# Substitutions in a minibinder against an AMP-binding enzyme C-terminal domain-containing protein

The target is an AMP-binding enzyme C-terminal domain-containing protein from unclassified Candidatus Hydrogenedentes.

Target sequence: MFKTGGENVFPCEIETVLEAHPAVLYSAVIAAPDNIYDEVAHAHVMVVPGAKVTVEELEAWCREHLASFRVPRILRIHPSLPLLASGKVDKLRLREMTEET

Starting binder: SPEDDIILEILIEIFVVLDEIYKKLRKKIKKAKKKEKKGDSDDEREELKKLLRMLEKLMKIMKEVKKEIVRVMMRAAQQ

The predicted pose of the binder on its target:
Amino acid sequence: MFKTGGENVFPCEIETVLEAHPAVLYSAVIAAPDNIYDEVAHAHVMVVPGAKVTVEELEAWCREHLASFRVPRILRIHPSLPLLASGKVDKLRLREMTEET
Amino acid sequence: SPEDDIILEILIEIFVVLDEIYKKLRKKIKKAKKKEKKGDSDDEREELKKLLRMLEKLMKIMKEVKKEIVRVMMRAAQQ
């Protein structure tokens, strides 16, 4: 859980909505710093290879299924995501990969 | 394994076909929602309901194919 403009945001709620999209294999939502809202949701998604889903389509999907303050500020599609042995996304490693830029 | 690579390729190709159908169905539903909002006929409401039932069925099929893709990918990664 983190806060966006004073509202509680639970990454798992956003991840559940994303993974309900038929093209989404894995997702991970992490908190990122924001000058205005303190922290905002960044969504990282792996899709089925060859699927023609776009970032814009996934953002629209989120707007259809989430309250506006829960919609990810940024959504990126990755060719792969780092996974734990359990099959869940390794968010620590993902955060390290994205912070290097 | 070579067998897993072949299975994965086929599953991905099946998914791509389903994804194309999904996009077409989503476009039809978007149009049907606009007509239902502007129209006041039961025919337009019934058409929208039919399309939504078809979408639900398609998404279940896509989910099963997606589950199999994950299973094969995880098996290949453990080798």
């Amino acid at each position: 859980m983190f806060k966006t403009g004073g509202e509680n945001v639970f990454p798992c709620e956003i991840e559940t909505v994303l993974e309900a999209h038929p093209a989404v294999l894995y997702s991970a939502v992490i908190a990122a710093p924001d000058n205005i809202y303190d922290e905002v949701a960044h969504a990282h998604v792996m899709v089925v290879p060859g699927a023609k889903v776009t970032v814009e389509e996934l953002e629209a999907w989120c707007r259809e299924h989430l309250a506006s303050f829960r919609v990810p500020r940024i959504l990126r599609i990755h060719p792969s995501l780092p996974l734990l042995a359990s099959g869940k996304v390794d968010k620590l490693r993902l955060r390290e990969m994205t912070e290097e830029t | 394994s070579p067998e897993d690579d072949i299975i994965l390729e086929i599953l991905i190709e099946i998914f791509v076909v389903l994804d194309e159908i999904y996009k077409k169905l989503r476009k039809k539903i978007k149009k049907a929602k606009k007509k239902e909002k502007k129209g006041d006929s039961d025919d337009e409401r019934e058409e929208l309901k039919k399309l939504l039932r078809m979408l639900e069925k398609l998404m279940k099929i896509m989910k099963e194919v997606k589950k199999e893709i994950v299973r094969v990918m995880m098996r290949a990664a453990q080798q």

All structures and binding effects described here are computed, and none has been measured.

## V70A

Q: What does V70A do in the binder's second helix?

A: It is predicted to be helpful. Valine and alanine both only graze the target's L25 and Y26, so the contacts offer no explanation, though alanine does suit a helix better. This design becomes the template, the best so far, on which further substitutions are made.

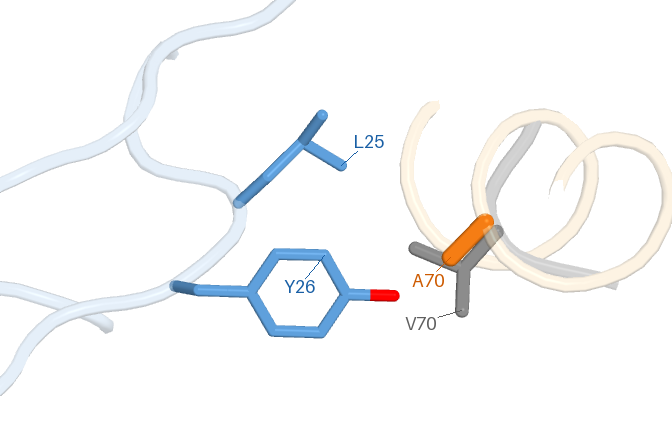
V70A beside target L25 and Y26, with the old side chain gray, the new one orange and target residues blue. Each close-up shows one of several predicted models, with close polar atoms joined by dashes; some don't hold up in repeat predictions, and the text doesn't count them.

## D19N/I69K

Q: What happens with D19N in the first helix and I69K in the second?

A: The pair is predicted to be very harmful, and the binder sits differently. D19 hydrogen-bonds to the backbone of target K52, whereas N19 bonds to that of target A20. Lysine at 69 loses isoleucine's light touch on target V48. Either substitution could be responsible.

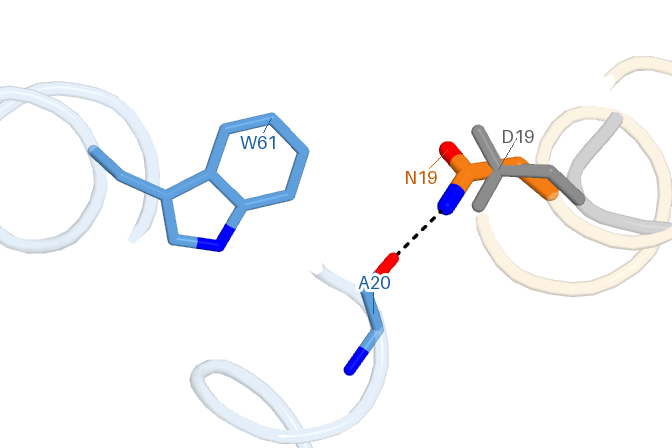
D19N with target A20 and W61, the old binder laid onto the new pose.

## A70P/M73K

Q: How does the second helix take A70P/M73K?

A: The prediction is that this is very harmful. P70 rests against target L25, but proline lacks the amide hydrogen a helix needs and may distort it. K73 also gives up methionine's faint contact with target L25 and M46.

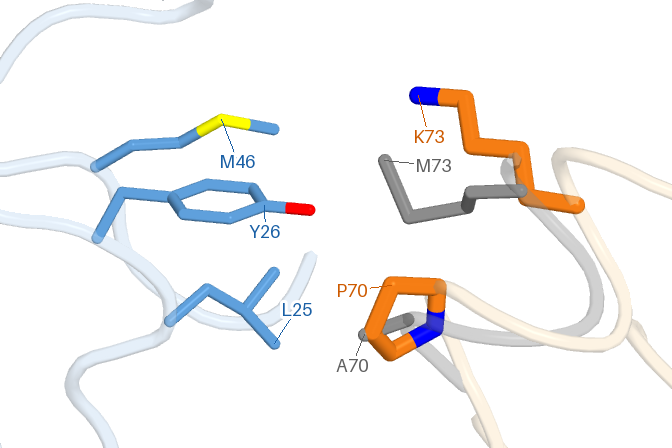
A70P/M73K with target L25, Y26 and M46.

## Y22W/E36I

Q: What comes of Y22W/E36I, both in the first helix?

A: Together they are predicted to be harmless, and the template stays. Tryptophan keeps tyrosine's contact with target P22 and adds H21 and W61, while position 36 stays off the target. Binder K23 and K66 gain hydrogen bonds to the target backbone, but D19 loses its own and K23 loses its salt bridge to target E57. These changes may cancel.

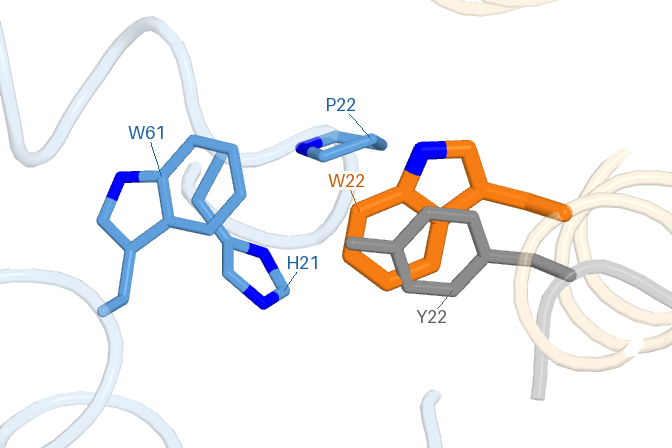
Y22W with target H21, P22 and W61.

## D19G

Q: What if D19G removes a side chain from the first helix?

A: This is predicted to be harmful. The hydrogen bond to target K52 goes, as does binder K23's salt bridge. Y22W/E36I tolerates both losses, so the cost may lie in leaving the site empty or in glycine loosening the helix.

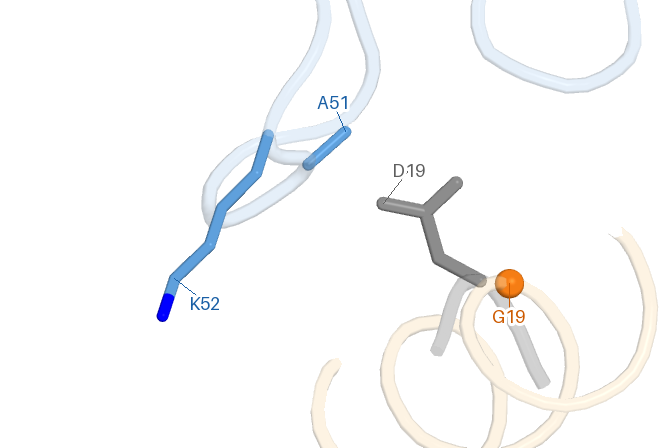
D19G with target A51 and K52.

## I12L/D19Y

Q: How does the first helix fare with I12L/D19Y?

A: The combination is predicted to be helpful and becomes the template. Leucine lies against target P49, as isoleucine does. Tyrosine trades aspartate's backbone bond for packing on target H21, A23, A51 and V53, plus a hydrogen bond to E57, which binder K23 releases. A ring covering this largely nonpolar patch is the likelier source of the gain, though neither substitution is tested alone.

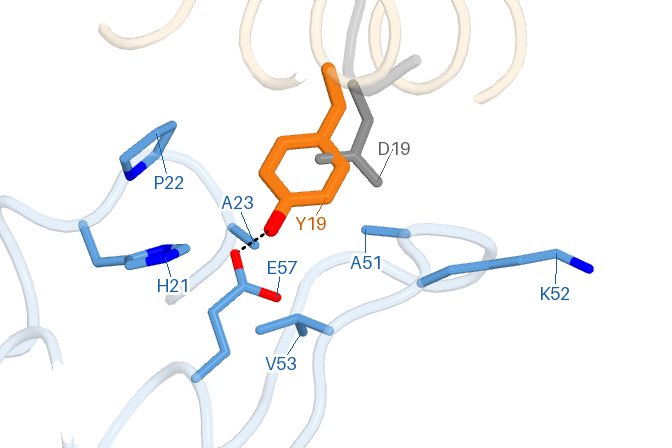
D19Y with target H21, A23, A51, V53 and E57.

## I69M

Q: What is the effect of I69M in the second helix?

A: It is predicted to be harmful. In the current template, I69 packs against target L25, while methionine only brushes V48. Binder K66 also loses its packing on target V24. A compact, branched side chain seems to fit better than a long, flexible one.

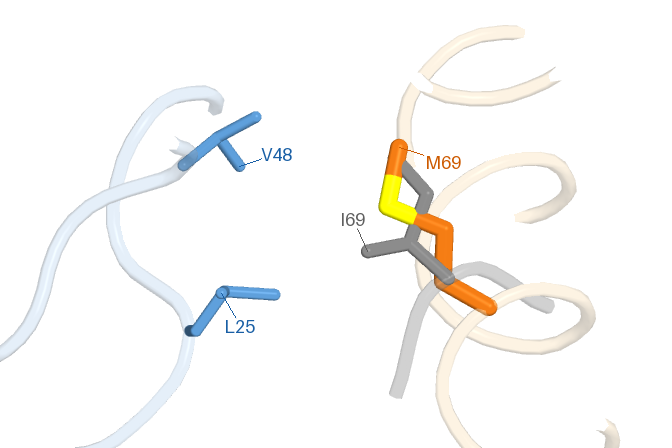
I69M with target L25 and V48.

## I10K

Q: Does I10K, early in the first helix, change anything?

A: It is predicted to be harmless. Neither residue makes lasting contact with the target, which probably explains why a charge is tolerated. The template stays.

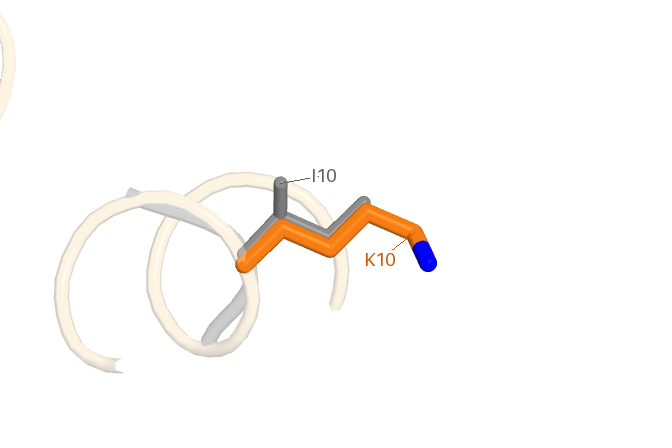
I10K, with no target residue close enough to draw.

## Y19F/Y22L

Q: What follows from Y19F/Y22L, on neighboring turns of the first helix?

A: A harmful effect is predicted. Phenylalanine keeps target H21, A23 and A51 but loses V53 and, lacking a hydroxyl, the bond to E57. Leucine still meets target P22, yet binder R26's salt bridge to target E64 disappears. The cost cannot be assigned to one substitution.

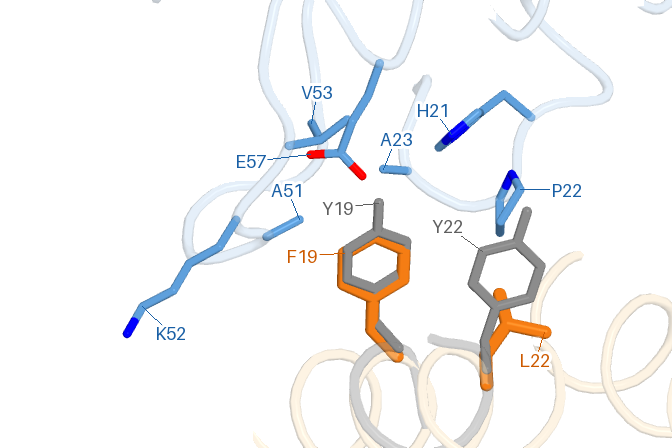
Y19F/Y22L with target H21, P22, A23, A51, V53 and E57.

## E36I

Q: What does E36I do alone, late in the first helix?

A: It is predicted to be harmless and is not kept. Both side chains lie away from the target, so the lost charge apparently matters little.

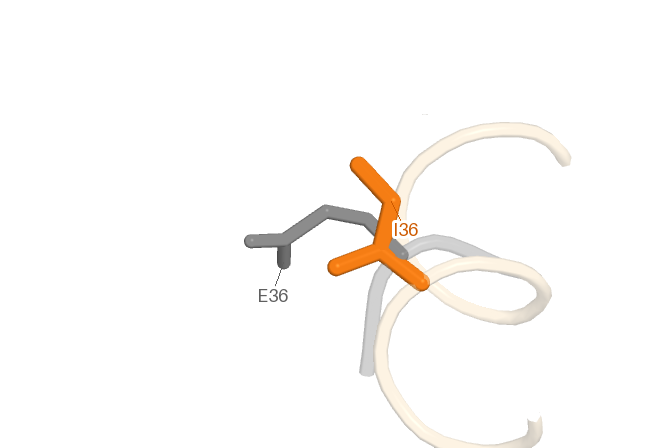
E36I, with no target residue close enough to draw.

## K35R

Q: And K35R, next door in the same helix?

A: This swap is predicted to be harmless. It preserves the positive charge, and neither residue engages the target. Binder M74 gains a contact with target G87, but the template stays.

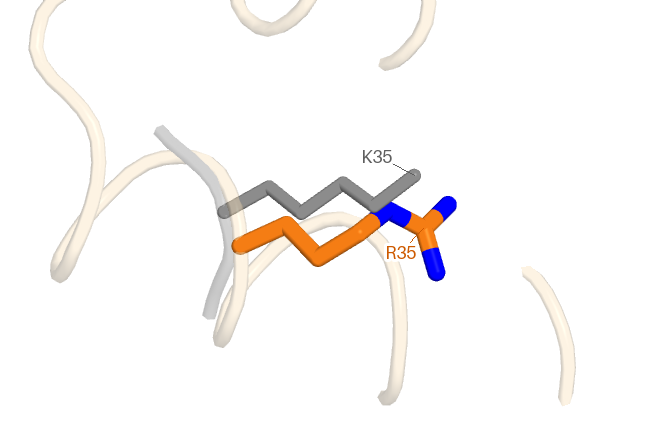
K35R, with no target residue close enough to draw.

## I14T/G39E

Q: What about I14T in the first helix with G39E in the connecting loop?

A: The two are predicted to be harmless and are not carried forward. Both add polarity at positions with no stable target contact before or after.

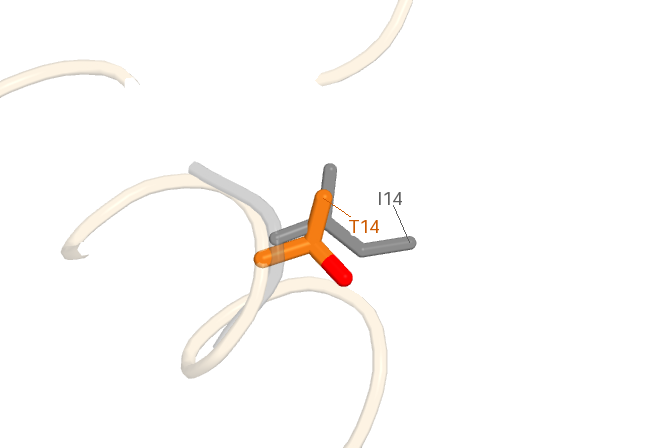
I14T, with no target residue close enough to draw.

## Y22R

Q: How does Y22R play out in the first helix?

A: It is predicted to be very harmful. Arginine still lies against target P22, but binder Y19 loses target A51, and binder R26 loses its salt bridge to target E64. Leucine at 22 accompanies the same broken bridge, whereas tryptophan does not. An aromatic ring here may therefore steady the neighboring contacts.

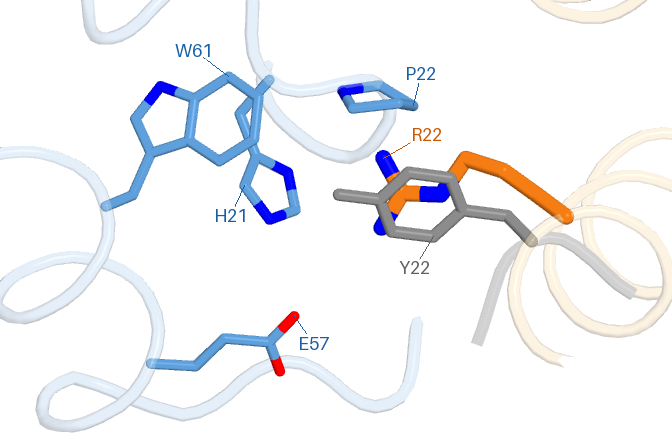
Y22R with target H21, P22, E57 and W61.

## G39A

Q: What does G39A do in the binder's loop?

A: It is predicted to be harmless, leaving the template in place. Neither residue reaches the target, and the loop apparently does not need glycine's flexibility.

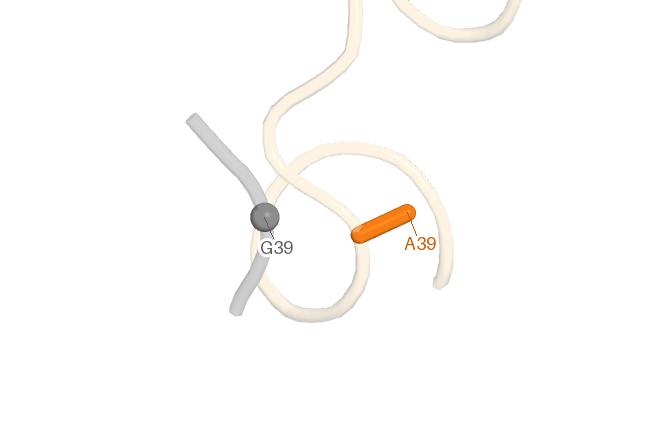
G39A, with no target residue close enough to draw.

## Y19V/M73V

Q: What results from Y19V/M73V, one substitution in each helix?

A: This design is predicted to be very harmful to binding. Valine at 19 barely reaches target A51 and gives up tyrosine's other contacts. Valine at 73 loses a weak touch on target L25 and M46. Uncovering the patch beneath Y19 is a plausible cause, but position 73 may contribute.

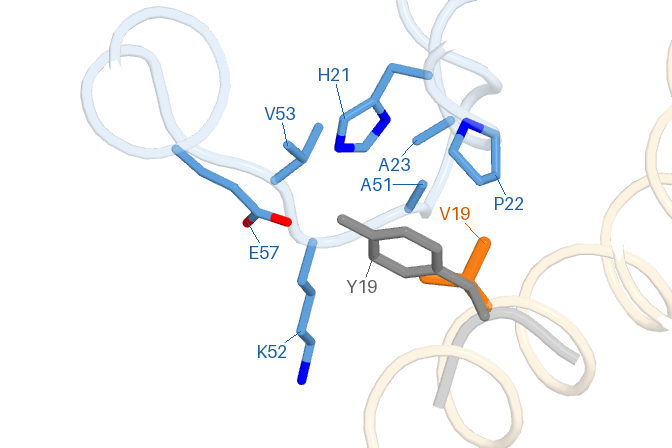
Y19V with target H21, A23, A51, V53 and E57.

## F15H/R26Y

Q: How does the first helix respond to F15H/R26Y?

A: The pair is predicted to be harmless and is not kept. Phenylalanine packs on target P22, A23 and V48; histidine keeps V48 and hydrogen-bonds to the P22 backbone. Tyrosine at binder position 26 replaces the salt bridge to target E64 with a hydrogen bond. These bonds may offset losses nearby: binder V16 leaves target G50, and binder Y19 loses target A51 and E57.

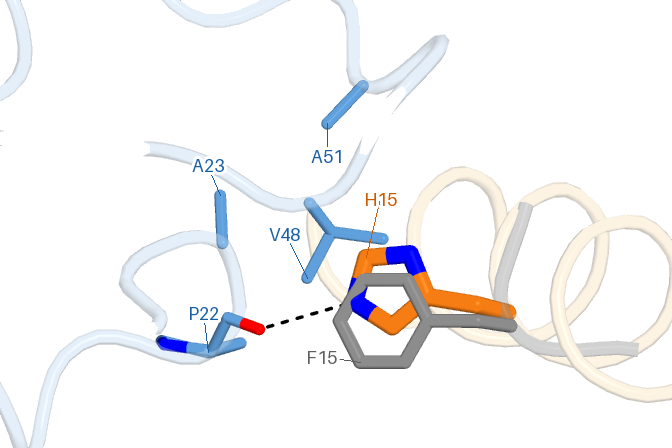
F15H with target P22, A23, V48 and A51.

## Y19H/I69V

Q: What happens with Y19H in the first helix and I69V in the second?

A: They are predicted to be harmless, and the template stays. Histidine retains only target A23 from tyrosine's contacts. Valine, branched like isoleucine, holds target L25, which binder M73 now packs against too. That gain may compensate, but the contacts do not fully explain the tolerance.

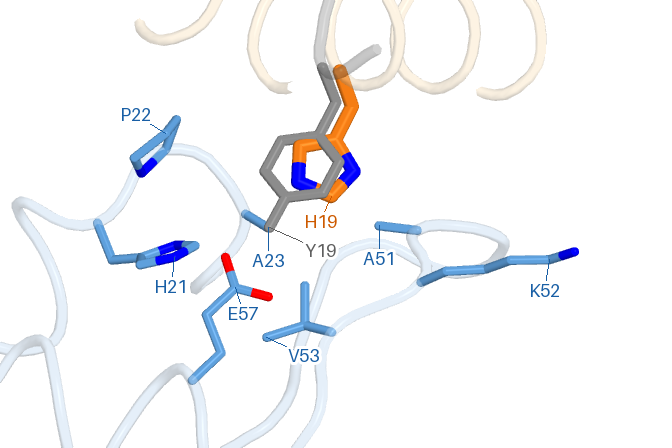
Y19H with target H21, A23, A51, V53 and E57.

## F15V

Q: What is the effect of F15V in the first helix?

A: It is predicted to be harmful. Valine keeps target V48 but loses P22 and A23. Binder K66 also loses its bond to the target's P22 backbone and its packing on V24. Since phenylalanine and histidine both reach P22, that reach may be what matters.

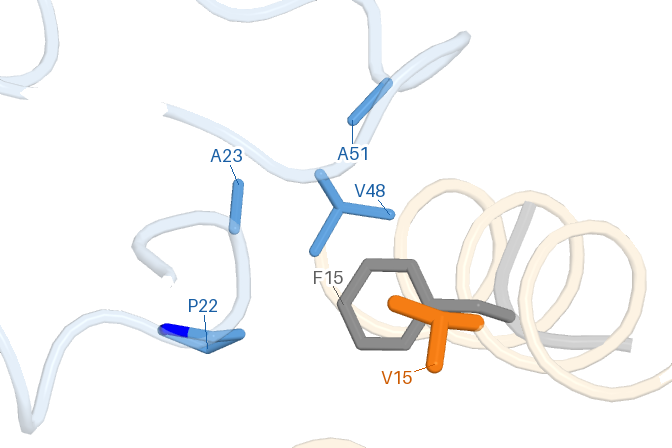
F15V with target P22, A23, V48 and A51.

## K27A/K34A

Q: What does removing two first-helix charges with K27A/K34A do?

A: It is predicted to be harmless and is not adopted. Neither position holds the target as lysine or alanine, so these charges seem dispensable.

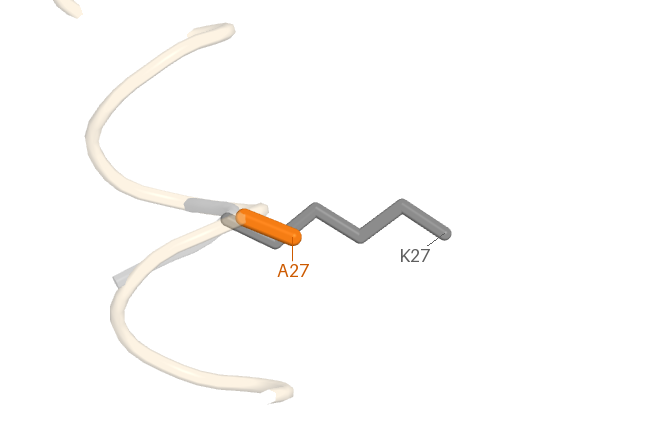
K27A, with no target residue close enough to draw.

## The resulting binder

The best design carries I12L/D19Y/V70A. It is predicted to be far better than the start, with a confidently modelled interface.

Final binder: SPEDDIILEILLEIFVVLYEIYKKLRKKIKKAKKKEKKGDSDDEREELKKLLRMLEKLMKIMKEVKKEIARVMMRAAQQ

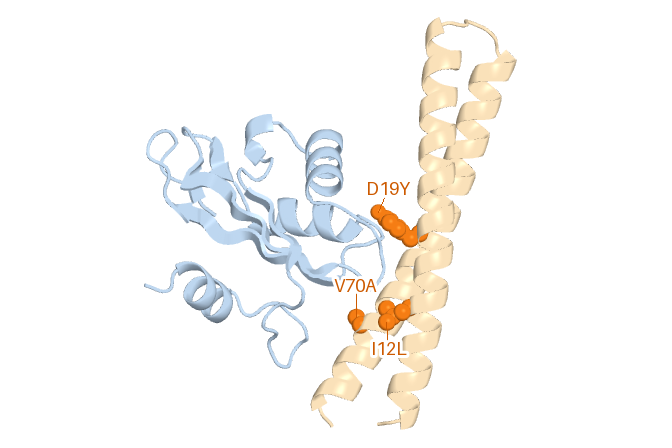
The final complex, with the target pale blue, the binder pale orange and side chains that differ from the start as orange spheres.

## What this target wants

The predictions favor covering two target loops, H21 to V24 and V48 to V53. Target P22 is the hub, surrounded by binder F15, Y22, M59, M62 and K66. Binder K66, never substituted, also hydrogen-bonds to the backbone of target E19, H21, P22 and V24.

On the first helix, the predictions favor rings: phenylalanine at 15, tyrosine at 19, and tyrosine or tryptophan at 22. Histidine is tolerated at 15 or 19 in the pairs tried. Binder L12 and V16 provide nonpolar contacts with target P49 and G50, while position 26 offers a polar partner to target E64. On the second helix, the predictions favor a branched nonpolar residue at 69, against target L25, and alanine at 70.

They disfavor F15V, D19G, Y22R and I69M individually. Asparagine, phenylalanine or valine at 19, leucine at 22, lysine at 69, proline at 70, and lysine or valine at 73 appear only in harmful pairs, so each is suspect without being isolated. Substitutions away from the interface bring no predicted gain.